Substitutions in an antibody Fv directed at a Streptomyces GIY-YIG nuclease family protein

The starting design is an antibody Fv that meets its target, a GIY-YIG nuclease family protein from Streptomyces, with both its heavy chain (HC) and its light chain (LC). All structures and changes in binding come from computation, not experiment. Numbering is sequential along each chain rather than by an antibody convention.

Target sequence: MFYSVQTAQLRKSAEYLGTETFPGYCYVVLLPDETVKIGYSNTSETLQQRMKRLKRESEKDHGPGFEVLAVLPGGCAMEAVLHHRFYKSRIMGRGERFEFSDEIQDFLAAAPRLSLDLS

Starting design: VH: EVQLQQSGPELVKPGASVKMSCKASGYFFFNNYIHWVKQKPGQGLEWIGYIDTDDGKTKYNEKFKGKATLTSDKSSSTAYMELSSLASEDSAVYYCARLLLLSGIAYWGQGTLVTVSA VL: NIMMTQSPSSLAVSAGEKVTMSCKSSQSLQKPKSKVNLLAWYQQKPGQSPKLLIYWGKYRASGVPDRFTGSGSGTDFTLTISSVQAEDLAVYYCHQSYNGHTFGGGTKLEIK

Predicted structure:
């Protein structure tokens, strides 16, 4: 598992203050190779642009299969919490990628989520 | 919160075409697929195809190639299906749906009844 | 094409009884790495659009009562209603999304 001291401090602050109090979005996406990427974006516009780029890039080599599984509040704070929580599923050497484990599936089934409807 | 509003019922003659609409309330920028599903009276569900309303890419059930044409208008969040060369077997309710099954979400329109009558 | 077969085609039970219904696919619906089963169950009440009950073969969609349970894997799946209520009068469909999309023929549930 690899993370910076700055990421650890952000996670600890999020655990103390509550992740929902932090701005931005945390996304959980399924890639065509059946792996999960957990990242963040500060605004809905940058989130939209990032989702389009990730879909295009991931499907170029593996065909269709990209899907946004969740968008959660709390931006990079939530990202830091989830990266720590799911470290056992992390795929070393693959950026911020995780196996789509039972642990992640159960979390997604139970977690409150932001609406995917942005107007 | 997302709703799919479909156009009203259609009564048409054999050999004609019909174009129906499916308008999404709110705006979607993720997982932008609209699926179309046929249901004959008293019968089951049959998948027709989908359109990605972001880039217009389509996929069809082979059975419906040449019968159904899917298009969309991104600016109005509306998907369209046109059925050509209508015959009695095309009489059905046609649903549009947003199926985000890996996210545990499905939204279905109210259906458009198409009746083909001489 | 993946064929989907549901059984029974119909059944009638009294309120409070347990119901099971079967859905079988001609090919495995389980993804090789994640082991996720791309199988969903829908309820369609008379005069209504379908409503998602179960996704990934086993997870209840939001707002679906605990009496609905999805189980099974690979090619064999079961929907169970532990204590049937009057409002459960519907046709139930399974749906594969592993390769293309195919619905089963449906199981009609009637309440005596």
């Amino acid at each position: 598992m690899f993370y910076s001291v700055q990421t650890a401090q952000l996670r600890k602050s999020a655990e103390y203050l509550g992740t929902e109090t932090f701005p931005g979005y945390c996304y959980v996406v399924l890639l065509p190779d059946e792996t999960v990427k957990i990242g963040y974006s500060n605004t809905s516009e940058t989130l939209q642009q990032r989702m389009k780029r990730l879909k295009r890039e991931s499907e170029k080599d593996h065909g269709p299969g990209f899907e946004v599984l969740a968008v959660l509040p709390g931006g990079c704070a939530m990202e830091a919490v989830l990266h720590h929580r799911f470290y056992k599923s992390r795929i070393m050497g693959r950026g911020e990628r995780f196996e789509f484990s039972d642990e992640i599936q159960d979390f997604l089934a139970a977690a409150p989520r932001l609406s995917l409807d942005l107007s | 919160e997302v709703q799919l509003q479909q156009s009203g019922p259609e009564l048409v003659k054999p050999g004609a075409s019909v174009k129906m609409s499916c308008k999404a309330s709110g705006y979607f920028f993720f997982n932008n697929y609209i699926h179309w599903v046929k249901q004959k009276p008293g019968q089951g569900l049959e998948w027709i195809g989908y359109i990605d309303t972001d880039d217009g890419k389509t996929k069809y059930n082979e059975k419906f190639k040449g019968k159904a044409t899917l298009t969309s208008d991104k600016s109005s969040s509306t998907a369209y299906m046109e059925l050509s060369s209508l015959a009695s077997e095309d009489s059905a309710v046609y649903y549009c749906a947003r199926l985000l099954l890996l996210s545990g979400i499905a939204y279905w329109g109210q259906g458009t009844l198409v009746t083909v009558s001489a | 094409n993946i064929m989907m077969t549901q059984s029974p085609s119909s059944l009638a039970v009294s309120a409070g009884e347990k119901v099971t219904m079967s859905c079988k696919s001609s090919q495995s619906l389980q993804k090789p790495k994640s082991k996720v089963n791309l199988l969903a169950w829908y309820q369609q009440k008379p005069g209504q659009s379908p409503k998602l009950l179960i996704y990934w073969g086993k997870y209840r969609a939001s707002g679906v009562p605990d009496r609905f349970t999805g189980s099974g894997s690979g090619t064999d799946f079961t929907l169970t209603i532990s204590s049937v209520q009057a409002e459960d009068l519907a046709v139930y469909y399974c749906h594969q999304s592993y390769n293309g999309h195919t619905f089963g023929g449906g199981t009609k549930l009637e309440i005596k």

HC Phe29 and Phe30 of CDR-H1 rest on a largely hydrophobic patch around target Leu47, while CDR-H3 runs along the target strand from Glu67 to Leu69. On the LC, CDR-L1 contacts target Glu34 and Phe100, and CDR-L2 reaches the helix bearing target Gln105 and Asp106. This design is the first lead.

The first candidate changes HC phenylalanine 30 to leucine, HC aspartate 52 to glutamate and LC serine 34 to valine. Phe30 packs against target Leu47, Met51, Val68, Val71 and Leu116, Asp52 grazes target Lys55, and Ser34 hydrogen-bonds to target Glu34. Predicted affinity decreases sharply. Leu30 covers less of the patch, Glu52 finds no steady partner and Val34 loses the hydrogen bonds. Any of these could contribute.

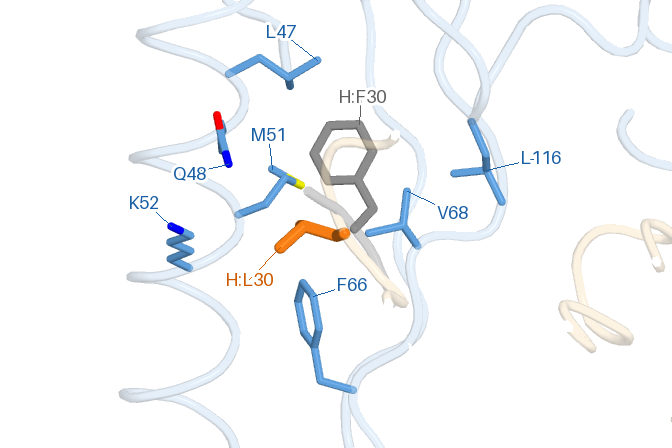
HC phenylalanine 30 to leucine near target Leu47, Met51, Phe66 and Val68, with the old side chain gray, the new one orange and the target blue. In every panel, a dashed line is a polar contact in that particular model; the description keeps to bonds found in a majority of the models.

The next candidate converts LC lysine 31, which lies against target Glu34, to histidine. This is predicted to impair binding. His31 keeps the same contact, so the cause is unclear.

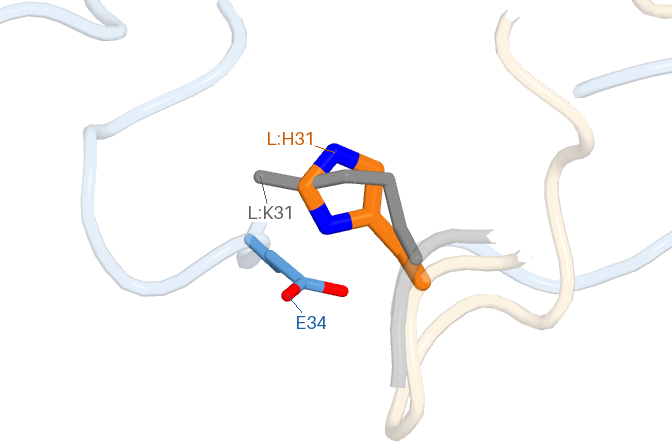
LC lysine 31 to histidine, beside target Glu34.

HC leucine 100 to phenylalanine is paired with LC tyrosine 55 to arginine. The original residues only brush target Leu116 and Ala109, respectively. The pair is predicted to be tolerated, with no clear gain. Phe100 packs on target Leu116 and Arg55 hydrogen-bonds to the backbone of target Leu108, but lost HC bonds to the target strand may offset these additions.

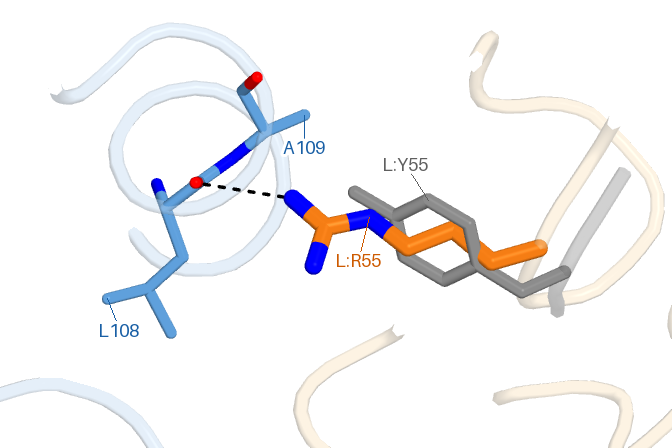
LC tyrosine 55 to arginine, with target Leu108 and Ala109.

Another candidate combines HC phenylalanine 30 to isoleucine, HC tyrosine 33 to phenylalanine and LC serine 34 to tryptophan. These sites contact the hydrophobic patch, target Lys55 and target Glu34, respectively. The combination is expected to hurt. Ile30 shifts away from target Leu47, Phe33 lacks the hydroxyl that bonded to Lys55, and Trp34 trades its hydrogen bonds with Glu34 for packing and a backbone bond to target Gln105. A new salt bridge from HC Asp52 to Lys55 apparently cannot compensate.

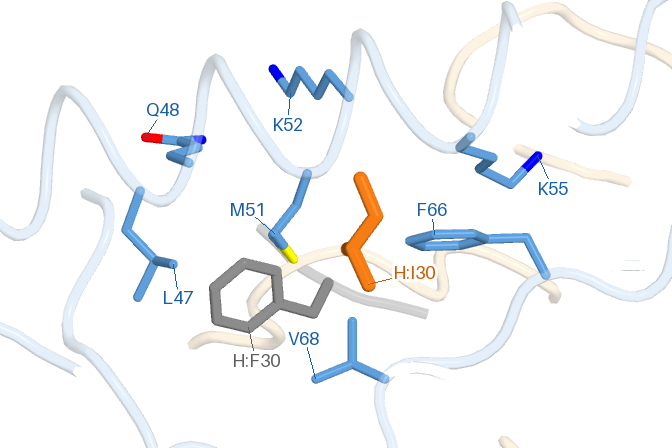
HC phenylalanine 30 to isoleucine, among target Leu47, Met51, Lys55, Phe66 and Val68.

HC glycine 26, in marginal contact with target Asp117, is changed to alanine. Predicted affinity is essentially unchanged. Ala26 remains just as peripheral, which probably leaves room for its methyl group.

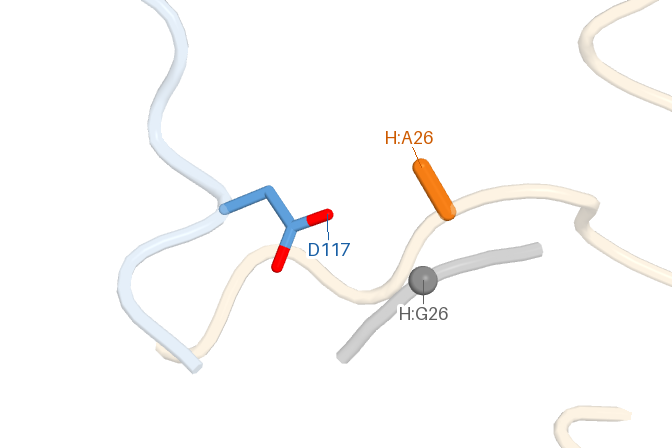
HC glycine 26 to alanine, near target Asp117.

LC lysine 31 to leucine revisits the contact with target Glu34. The substitution is predicted to be neutral. Leu31 packs there too, suggesting that the positive charge is dispensable and that an aliphatic chain fits better than the histidine ring.

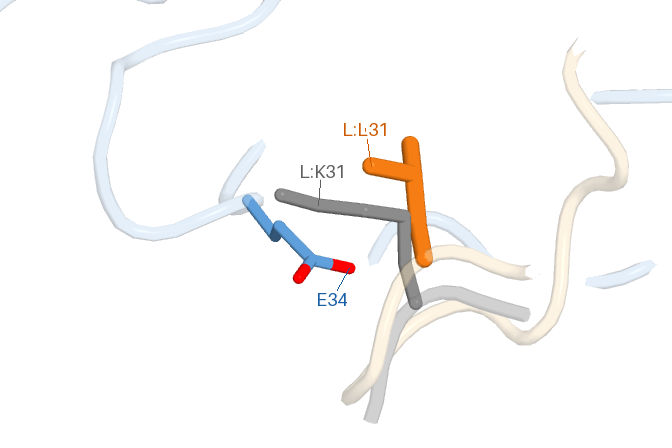
LC lysine 31 to leucine, beside target Glu34.

LC lysine 33, which packs on target Glu34 and bonds to it through the main chain, is changed to glutamate. Predicted affinity decreases. The packing persists but the hydrogen bond disappears, plausibly because nearby target Asp33 and Glu34 repel the new carboxylate.

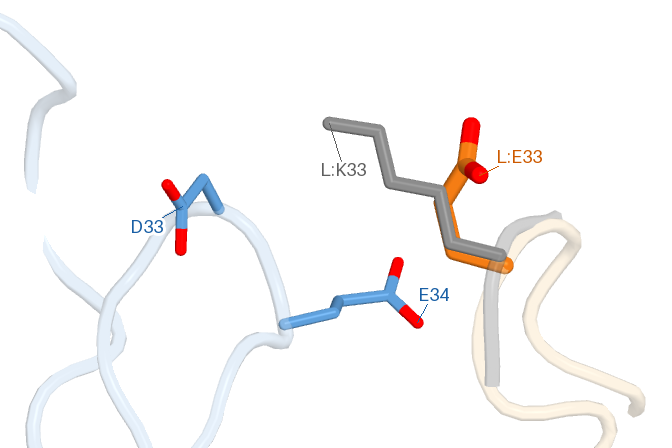
LC lysine 33 to glutamate, with target Asp33 and Glu34.

HC leucine 102 to proline is tested together with LC lysine 31 to leucine. The old side chains lie against target Glu67 and Glu34, respectively. No clear change in binding is predicted. Pro102 retains its contact while Leu31 loosens, so neither original side chain appears essential.

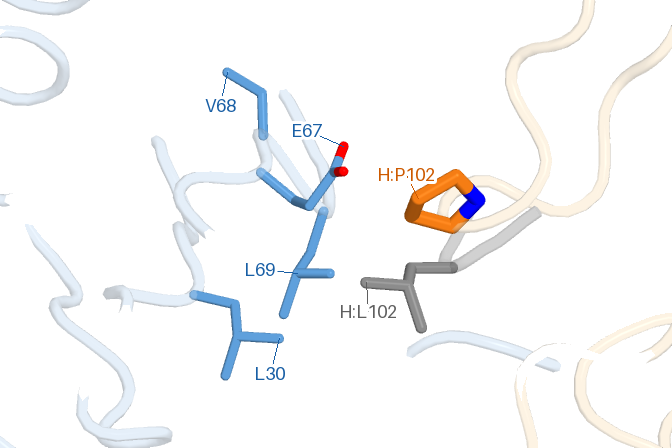
HC leucine 102 to proline, with target Leu30, Glu67, Val68 and Leu69.

In CDR-H3, HC glycine 104 to tyrosine accompanies HC isoleucine 105 to aspartate. Neither original residue has a steady target contact. The pair is predicted to improve binding and becomes the current lead. Tyr104 packs against target Leu69 and Arg113 and hydrogen-bonds to the Leu69 backbone, while Asp105 forms a salt bridge with Arg113. Engaging these idle positions probably outweighs the loss of bonds from HC Ser103 to the strand, although the shares of the two substitutions cannot be separated.

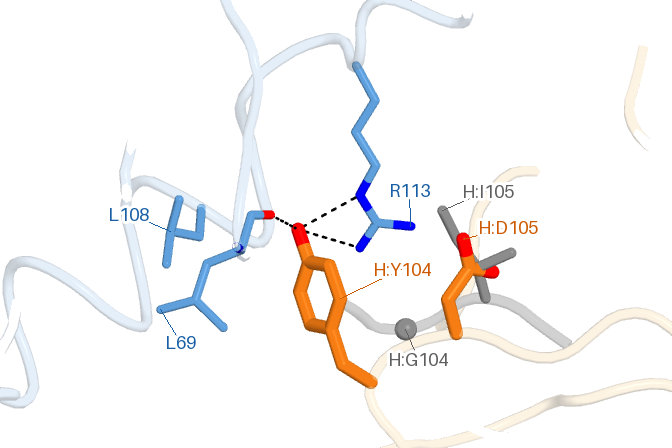
HC glycine 104 to tyrosine and isoleucine 105 to aspartate, with target Leu69, Leu108 and Arg113.

On this background, LC lysine 33, still against target Glu34, is changed to arginine. Predicted affinity increases, and the substitution joins the current lead. Arg33 keeps the main-chain bond, adds packing on target Thr35 and forms a salt bridge with target Glu99. Together with the glutamate result, this suggests that the acidic surface favors a positive charge with long reach.

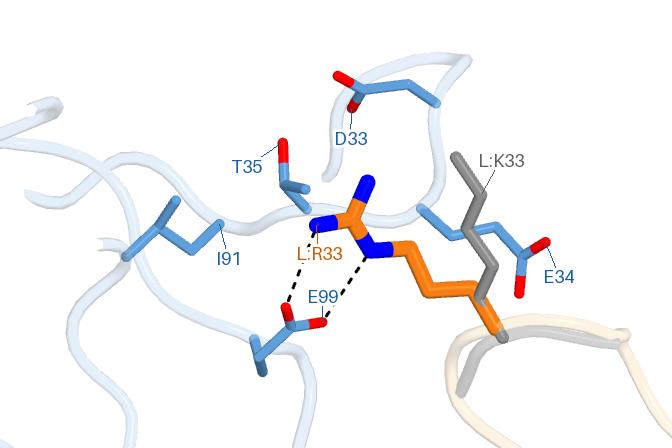
LC lysine 33 to arginine, with target Asp33, Glu34, Thr35, Ile91 and Glu99.

The following candidate changes HC phenylalanine 29 to glycine, HC leucine 102 to serine and HC serine 103 to glutamine. In the current lead, Phe29 touches target Gln48 and Leu118, Leu102 touches target Leu30 and Leu69 and bonds to target Glu67 through its backbone, and Ser103 has no steady contact. The set is predicted to be advantageous and is carried forward. Ser102 adds a side-chain hydrogen bond to Glu67, and HC Tyr104 now also engages target Leu108. Gly29 and Gln103 make no lasting contacts, so the gain may reflect better seating of CDR-H3, but no substitution is tested alone.

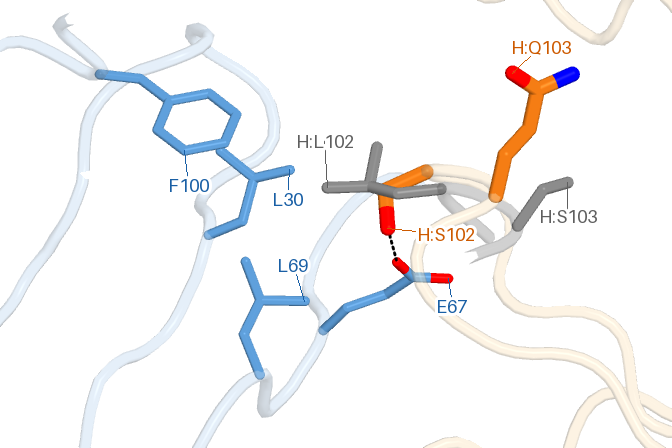
HC leucine 102 to serine and serine 103 to glutamine, with target Leu30, Glu67, Leu69 and Phe100.

LC proline 32, which packs on target Glu34, is changed to isoleucine. Predicted affinity stays about level with the current lead. Ile32 only skims Glu34, suggesting that this contact matters little.

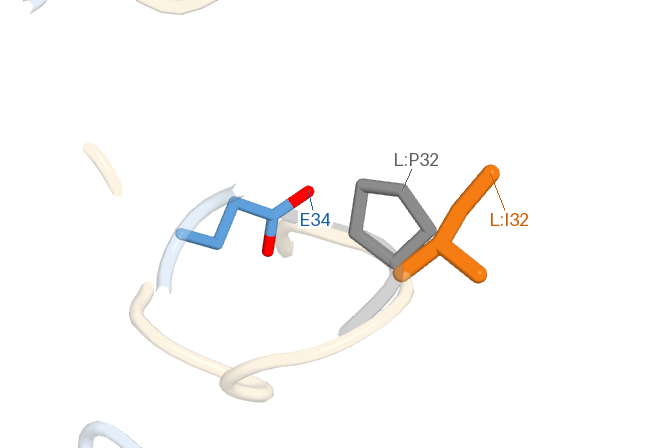
LC proline 32 to isoleucine, beside target Glu34.

HC aspartate 105 to glutamate is combined with LC serine 34 to tyrosine. Asp105 now rests against target Arg113, and Ser34 hydrogen-bonds to target Glu34. This is predicted to be severely damaging. Glu105 loses its contact, and Tyr34 packs on target Leu30, Glu34 and Phe100 without those bonds. Every replacement of Ser34 loses them and is predicted to fare worse, which implicates the small hydroxyl side chain, although other substitutions are always present.

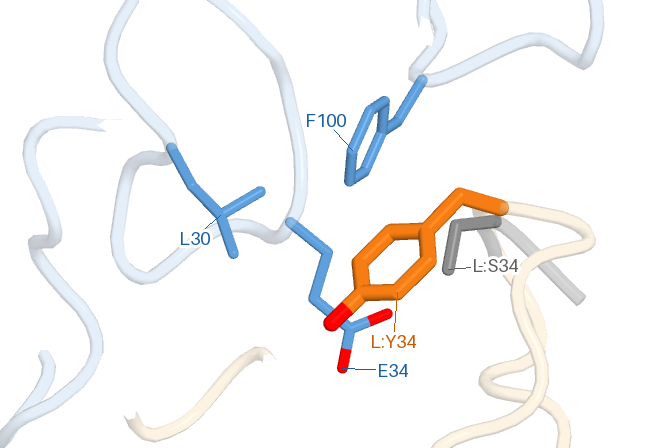
LC serine 34 to tyrosine, with target Leu30, Glu34 and Phe100.

A further candidate changes HC leucine 101 to phenylalanine, HC serine 102 to aspartate and LC valine 36 to tyrosine. Leu101 packs on target Pro64, both HC residues hydrogen-bond to target Glu67, and Val36 touches target Phe100 and Gln105. The set is expected to hurt considerably. Both HC positions disengage, neighboring CDR-H1 bonds to the target backbone are lost, and Tyr36 exchanges Gln105 for target Leu30. Repulsion between Asp102 and Glu67 is a plausible cause, as is the added bulk.

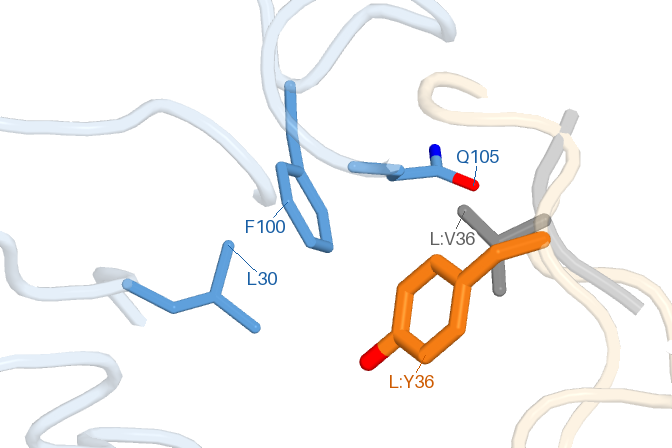
LC valine 36 to tyrosine, with target Leu30, Phe100 and Gln105.

The best design overall carries HC Gly29, Ser102, Gln103, Tyr104 and Asp105 with LC Arg33. It is predicted to bind far better than the starting design, and its interface is modelled with confidence.

Final design: VH: EVQLQQSGPELVKPGASVKMSCKASGYFGFNNYIHWVKQKPGQGLEWIGYIDTDDGKTKYNEKFKGKATLTSDKSSSTAYMELSSLASEDSAVYYCARLLLSQYDAYWGQGTLVTVSA VL: NIMMTQSPSSLAVSAGEKVTMSCKSSQSLQKPRSKVNLLAWYQQKPGQSPKLLIYWGKYRASGVPDRFTGSGSGTDFTLTISSVQAEDLAVYYCHQSYNGHTFGGGTKLEIK

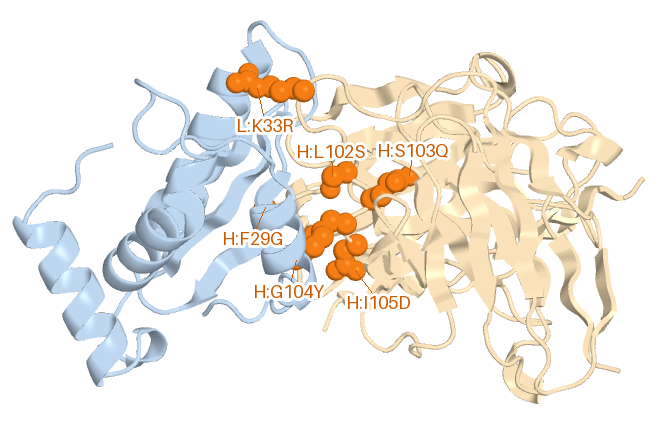
The final complex, with the target pale blue, the binder pale orange and the side chains that differ from the start as orange spheres.

The predictions favor a binder that hydrogen-bonds along the target strand at Glu67 and Val68, here through HC Asn31, the backbone of HC Leu101 and a small, uncharged HC Ser102. They favor an aromatic residue at HC 104 against target Leu69, Leu108 and Arg113, a short acidic one at HC 105, and phenylalanine at HC 30 on the patch around target Leu47 and Met51. The acidic surface at target Glu34 and Glu99 is best met by arginine at LC 33 and serine at LC 34, while LC Val36, Trp56 and Tyr59 cover target Phe100 and the adjacent helix. The predictions disfavor glutamate at LC 33 and histidine at LC 31. On the weaker evidence of combined substitutions, they also disfavor aspartate at HC 102, glutamate at HC 105, smaller side chains at HC 30 and bulkier ones at HC 101, LC 34 and LC 36.